Scientist: An aspartate sits beside an isoleucine on a helix of our target, glutamine--fructose-6-phosphate aminotransferase (GlmS) from Sulfurisphaera tokodaii. What suits a site with charge and hydrophobic surface so close together?

The target is: VIEEIKNAERVIVIGAGTSYHAGLYFSIELNRLGINSLPVIASEYYNVRSKKGDLVFAISQSGETIDVLQGIRMMRNSGAKIISLTNVIESAIARESDYKIYMRAGPEIGVAATKTFTTQLASILFILSVLKKENLKKMEK

The starting antibody Fv is: VH: QLQLQESGPGLVKPSETLTLTCTVSGGSISSYTYYWVWIRQPPGKGLEWIGHIVYRGRTNYNPSLKSRVTVSVDTSKNQFSLKLNSVAATDTALYYCARTDYKDSGVAFDIWGQGTLVTVSS VL: QSALTQPASVSGSPGQSITISCTGTSSDVGSYNFVSWYQQHPGKAPELMIYKVSNRPSGVSDRFSGSKSGNTASLTISGLQAEDEADYYCSSYAGSYTWVFGGGTKLTVL

Here is the predicted structure of the unmutated complex.
Amino acid sequence: VIEEIKNAERVIVIGAGTSYHAGLYFSIELNRLGINSLPVIASEYYNVRSKKGDLVFAISQSGETIDVLQGIRMMRNSGAKIISLTNVIESAIARESDYKIYMRAGPEIGVAATKTFTTQLASILFILSVLKKENLKKMEK
Amino acid sequence: QLQLQESGPGLVKPSETLTLTCTVSGGSISSYTYYWVWIRQPPGKGLEWIGHIVYRGRTNYNPSLKSRVTVSVDTSKNQFSLKLNSVAATDTALYYCARTDYKDSGVAFDIWGQGTLVTVSS
Amino acid sequence: QSALTQPASVSGSPGQSITISCTGTSSDVGSYNFVSWYQQHPGKAPELMIYKVSNRPSGVSDRFSGSKSGNTASLTISGLQAEDEADYYCSSYAGSYTWVFGGGTKLTVL
Repeated sequence: VIEEIKNAERVIVIGAGTSYHAGLYFSIELNRLGINSLPVIASEYYNVRSKKGDLVFAISQSGETIDVLQGIRMMRNSGAKIISLTNVIESAIARESDYKIYMRAGPEIGVAATKTFTTQLASILFILSVLKKENLKKMEK
Repeated sequence: QLQLQESGPGLVKPSETLTLTCTVSGGSISSYTYYWVWIRQPPGKGLEWIGHIVYRGRTNYNPSLKSRVTVSVDTSKNQFSLKLNSVAATDTALYYCARTDYKDSGVAFDIWGQGTLVTVSS
Repeated sequence: QSALTQPASVSGSPGQSITISCTGTSSDVGSYNFVSWYQQHPGKAPELMIYKVSNRPSGVSDRFSGSKSGNTASLTISGLQAEDEADYYCSSYAGSYTWVFGGGTKLTVL
């Protein structure tokens, strides 16, 4: 997943409601790291043109957000790859994604066995922390 | 507490246009996660989904009614409306407005109006 | 044609459990976890009882439960009470921003 984010020509982050706001934060921080990113309100997906080389980061706790599902279908048909961030393993969005991040089964940080990040923001912060550490390593070399 | 209330004529002549309005109170119609929905129920029969609108204007309609139906929204009045053209006796029904919160409710109709009976008769 | 199939009626005695079936296709109930159930008393608007197959909204009794297997969803009402006598409708997302309803089931409490 991290390598896909680093290698994407553009990271489109799509979500609805609070997931859109989490995605907006993620997109802002990706741009600060030099990764081209576009936040998208799920209900406005039809205004976005995607292409091969785009990576779509789909945020849906349930994995069943209809506008997100229809948006990733359109963007995948245009050649984009799809990463999903969901809480439900066999959800519609997860099944239609190329790569899947599950908030309940996501990477553990610190006190591993007893601490589960159940929110979208916690997962986003973890992804950002890994990207930031790799960026610092690259600068040292 | 969000509430929905249908309004419009109870009687419409055949071949004319039925227009109904749903007023949203106790909350805002402006939301990225809500569908504002029309559903009808002929007397003694089941429920039929008509269509919906997102507050920024995107619509989707039941294919069987698509050629005759228009749904619109007026965010300044906190209202959305149904227009059904060329009505016939088979359009006699209780008409409900409803809300879908597709993020939290999993595309269920979680809030309904009381319904308004529309009779198509000469 | 794309309507969901429900039994026309079911009945049960107070205290019993009953199950109402809702059979769709691989294009609706079988493809999505977007099955919902509505209770409608005479002269009243429908009320959401179950969403996303098995979830109860706040205020709905835990006597109501939902499940699905393949193309068939089920609503189970345990500890049947007189107030449960009503019409029950299932609904499913059917793709391409369309929704379908079942024909309805009349529950009679004996």

Colleague: Every structure and binding outcome here is computed, not measured. H: and L: mark the antibody's heavy and light chains, each numbered sequentially, and unprefixed residues are the target's.

Scientist: Is L:F34R, in CDR-L1, expected to keep, gain or lose binding?

Colleague: The starting design has no reliable pose, so the contacts of L:Phe34 are unknown. The mutant is likely to lose binding. Its pose is also uncertain, leaving no contacts to explain why.

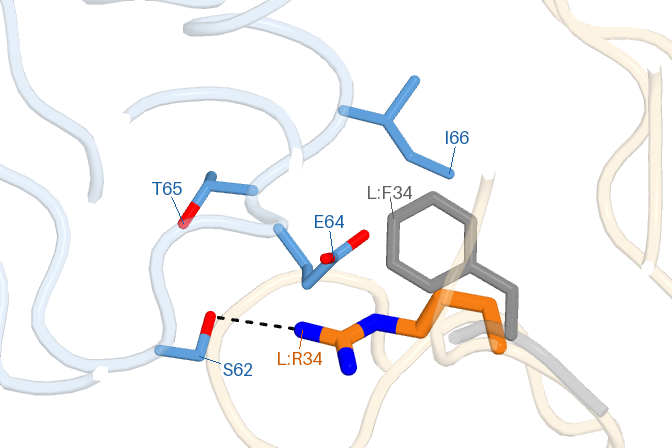
L:F34R near Ser62, Glu64, Thr65 and Ile66, with the old side chain gray, the new one orange and target residues blue. Each close-up shows one of several predicted models, with close polar atoms joined by dashes; the text follows the consensus of the predictions, so the two can differ.

Scientist: Does L:F34K hold the target more tightly?

Colleague: Seemingly not; its predicted grip loosens. Lysine, long and positive like arginine, also leaves the pose unresolved.

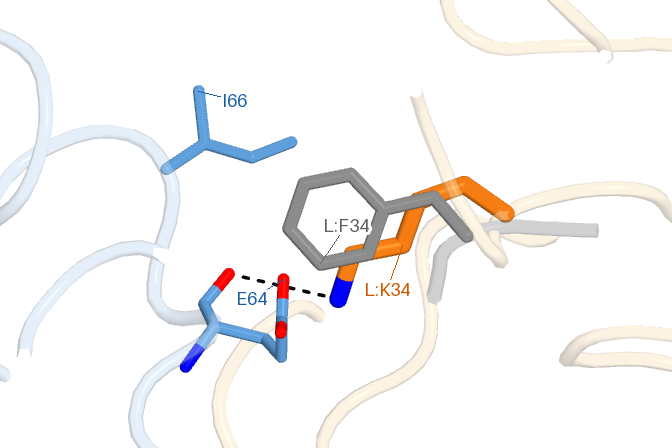
L:F34K with Glu64 and Ile66.

Scientist: Should L:F34V be avoided?

Colleague: No, it boosts predicted binding, and this mutant becomes the parent for further changes. A credible pose appears, with L:Val34 against Glu64. Since both positive residues fare poorly despite that acid, compact size may matter more here than charge.

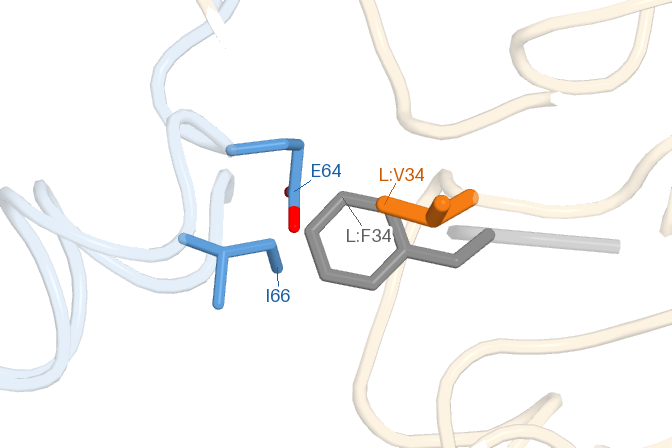
L:F34V with Glu64 and Ile66.

Scientist: Is binding better after L:Y32R, or not?

Colleague: L:Tyr32, also in CDR-L1, rests on Leu69 and Ala92 and hydrogen-bonds to Arg73. Binding is predicted to be worse. The antibody adopts a different pose, where arginine forms a salt bridge with Asp67 and hydrogen bonds with Gln70 and the Ser43 backbone. These apparently cannot replace the ring's fit against the helices.

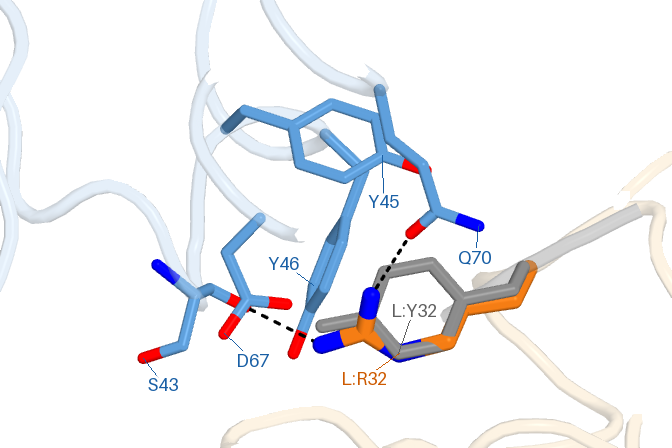
L:Y32R with Ser43, Asp67 and Gln70, the parent overlaid on the mutant's pose.

Scientist: What is expected of L:Y32K?

Colleague: It replaces the same tyrosine and is likely to lose a great deal of binding. No dependable pose remains. Both results suggest that this patch, beside positive Arg73, prefers an aromatic ring to a flexible cation.

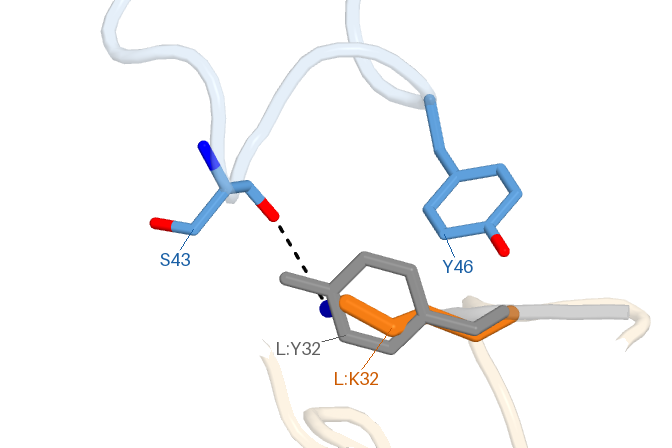
L:Y32K with Ser43 and Tyr46, the parent overlaid on the mutant's pose.

Scientist: Does H:V54W, in CDR-H2, tighten the hold?

Colleague: H:Val54 has no consistent target contact. With tryptophan, the modelled grip loosens sharply. The pose becomes uncertain, perhaps because the double ring is too bulky to fit.

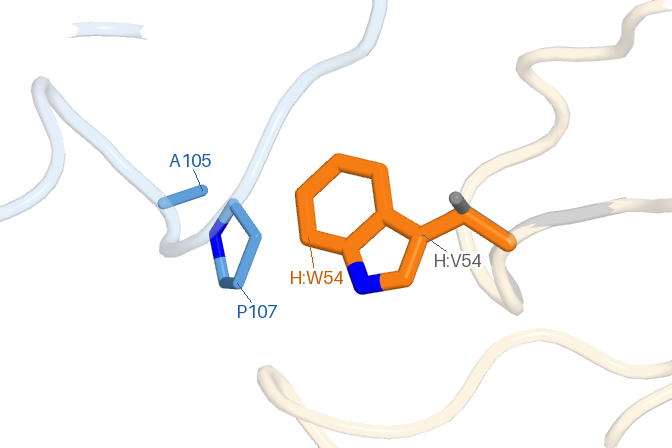
H:V54W with Ala105 and Pro107, the parent overlaid on the mutant's pose.

Scientist: Should H:V54Y, replacing that same valine, be avoided?

Colleague: No, predicted binding improves, and the change joins L:F34V in the parent. H:Tyr54 lies against Ser43 and Glu44 and hydrogen-bonds to both. A single ring tipped with a hydroxyl seems to reach this polar loop where valine falls short, without tryptophan's bulk.

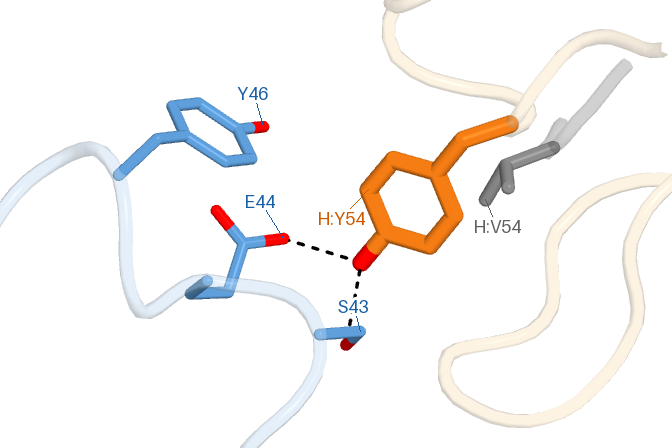
H:V54Y with Ser43, Glu44 and Tyr46.

Scientist: Is binding better after H:K103D, in CDR-H3?

Colleague: H:Lys103 has no lasting partner on the target. Predicted binding is about unchanged, so the parent stays. Aspartate grazes Ala16 and Gly17, while H:Asp104 trades its hydrogen bond to Ser60 for one to the Ser62 backbone. The salt bridge from H:Arg58 to Asp67 and the contact of L:Val34 with Glu64 disappear. Gains and losses may cancel.

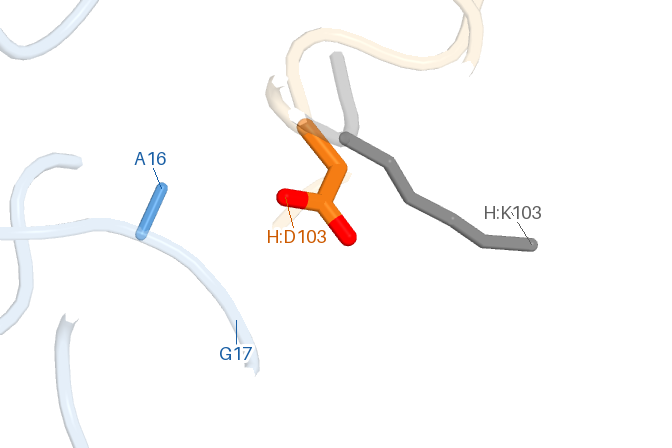
H:K103D with Ala16 and Gly17.

Scientist: Would H:K103V keep, gain or lose binding?

Colleague: It is likely to keep it, and lysine stays in the parent. Valine settles against Ala16, but H:Tyr102 stops leaning on Asp67, and H:Asp104 loses hydrogen bonds to Ser60 and the Gln61 backbone. The small hydrophobic contact seems to bring no net benefit.

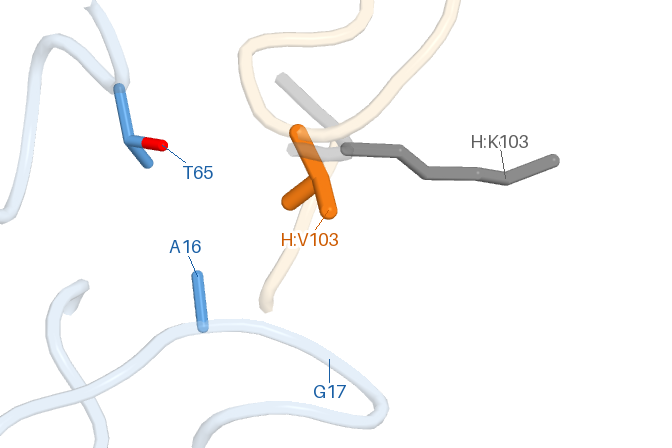
H:K103V with Ala16, Gly17 and Thr65.

Scientist: Does L:Y93F, in CDR-L3, grip more tightly?

Colleague: L:Tyr93 touches Ile66 and hydrogen-bonds to Gln70. The predicted grip stays similar, and the change is not kept. Phenylalanine retains the Ile66 contact without that bond, suggesting that the ring matters more than the hydroxyl. Elsewhere, H:Asp104 gains a bond to the Ser62 backbone and H:Arg58 loses its salt bridge.

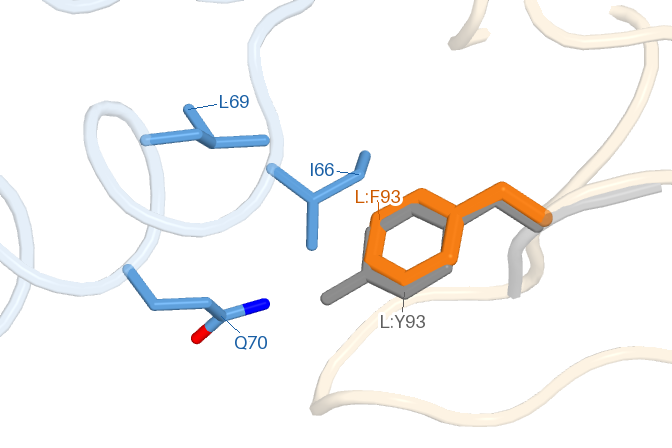
L:Y93F with Ile66, Leu69 and Gln70.

Scientist: Is H:K103G one to avoid?

Colleague: It removes that unpartnered lysine side chain, and no, predicted binding rises greatly. This mutant becomes the parent. Glycine only brushes Ala16 and Thr65, but neighboring H:Tyr102 gains a backbone-to-backbone hydrogen bond with Asp67. H:Tyr32 loses contact with Glu44, and H:Asp104 its bonds to Ser60 and Gln61. Since aspartate and valine are neutral in effect, removing lysine seems insufficient. Glycine probably allows a loop shape that the others resist.

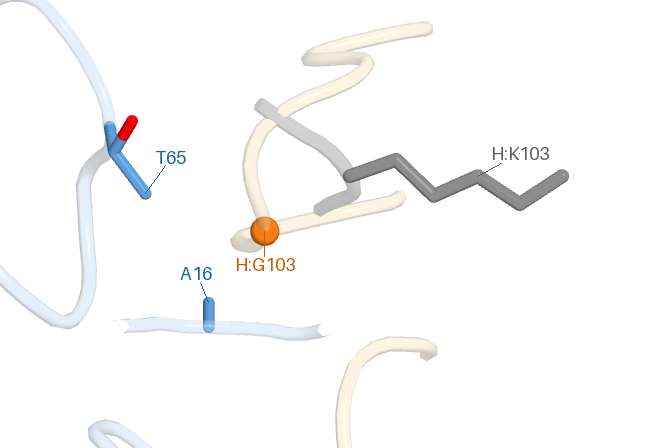
H:K103G with Ala16 and Thr65.

Scientist: Is binding better after L:Y97L, or not?

Colleague: L:Tyr97, in CDR-L3, nestles against Tyr45, Ile66 and Gln70 and hydrogen-bonds to Asp67. Computed binding is worse. Leucine keeps only the Gln70 contact, and L:Tyr93 loses its bond to that residue, though L:Val34 picks up contact with Glu64. Spanning these helices probably takes tyrosine's broad ring and polar tip.

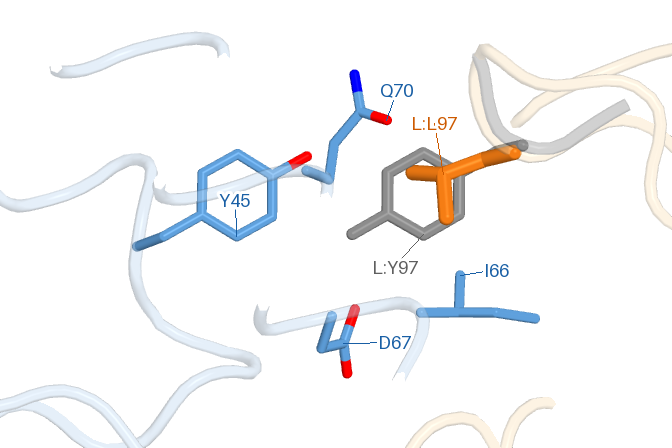
L:Y97L with Tyr45, Ile66, Asp67 and Gln70.

Scientist: Is L:G95L expected to keep, gain or lose binding?

Colleague: L:Gly95, in the same loop, skims Gln70 and Arg73. The mutant is likely to lose binding. Leucine merely grazes Arg73, while H:Arg58 gains a hydrogen bond to Tyr46. The contacts do not clearly explain the loss, but the loop may need glycine's flexibility.

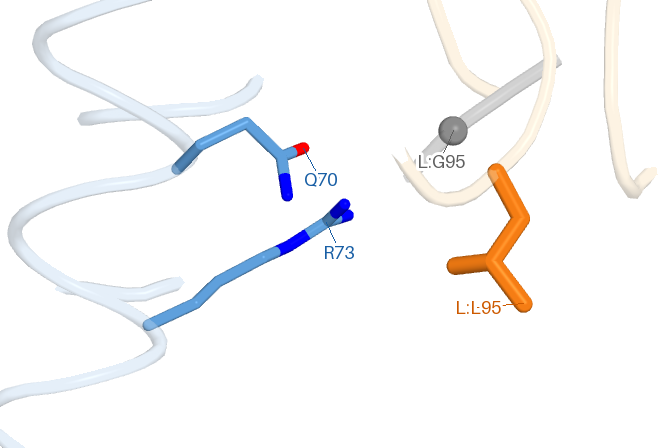
L:G95L with Gln70 and Arg73.

Scientist: Does L:S31D, in CDR-L1, hold on more tightly?

Colleague: L:Ser31 hydrogen-bonds to Arg95 through its backbone. The modelled grip stays similar, so serine remains. Aspartate keeps that bond and adds a salt bridge to Arg95, while L:Asn33 and L:Val34 gain contacts with Glu64. The cost of stripping water from the charges may offset these additions.

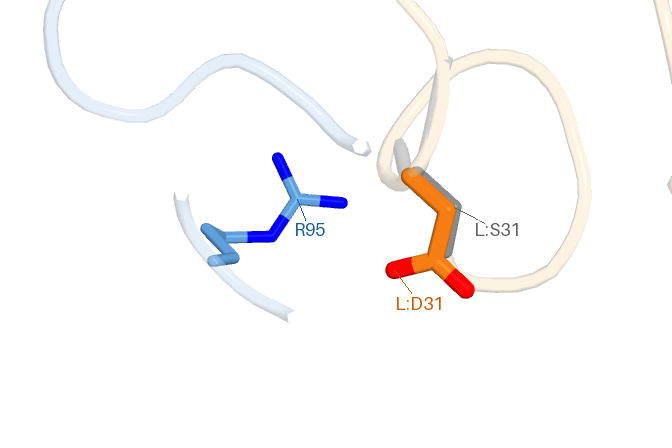
L:S31D with Arg95.

Scientist: Which design comes out best overall?

Colleague: The one combining L:F34V, H:V54Y and H:K103G. It is predicted to bind far better than the start, with a confidently modelled interface.

Its sequence is: VH: QLQLQESGPGLVKPSETLTLTCTVSGGSISSYTYYWVWIRQPPGKGLEWIGHIYYRGRTNYNPSLKSRVTVSVDTSKNQFSLKLNSVAATDTALYYCARTDYGDSGVAFDIWGQGTLVTVSS VL: QSALTQPASVSGSPGQSITISCTGTSSDVGSYNVVSWYQQHPGKAPELMIYKVSNRPSGVSDRFSGSKSGNTASLTISGLQAEDEADYYCSSYAGSYTWVFGGGTKLTVL

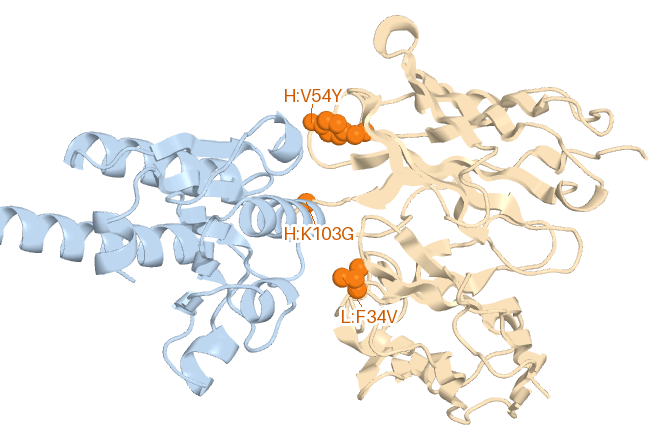
The final complex, with the target pale blue, the antibody pale orange and side chains that differ from the start as orange spheres.

Scientist: So what does this target want from a binder?

Colleague: The predictions favor aromatic rings around Ile66, supplied by H:Tyr102, L:Tyr93, L:Tyr97 and L:Trp99. Neighboring Asp67 takes polar partners: hydrogen bonds from H:Tyr35, L:Tyr97 and the H:Tyr102 backbone, and a salt bridge from H:Arg58.

On one flank, H:Tyr54 meets Ser43 and Glu44, and H:Arg56 pairs with Glu44. On the other, L:Tyr32 covers Leu69, Arg73 and Ala92. Small residues seem to support this arrangement, with valine favored at L:34 and glycine at H:103 and L:95.

The predictions argue against long positive side chains at L:32 or L:34, tryptophan at H:54, and leucine at L:95 or L:97. They favor well-placed tyrosines and room for the loops to settle, while an extra salt bridge need not help.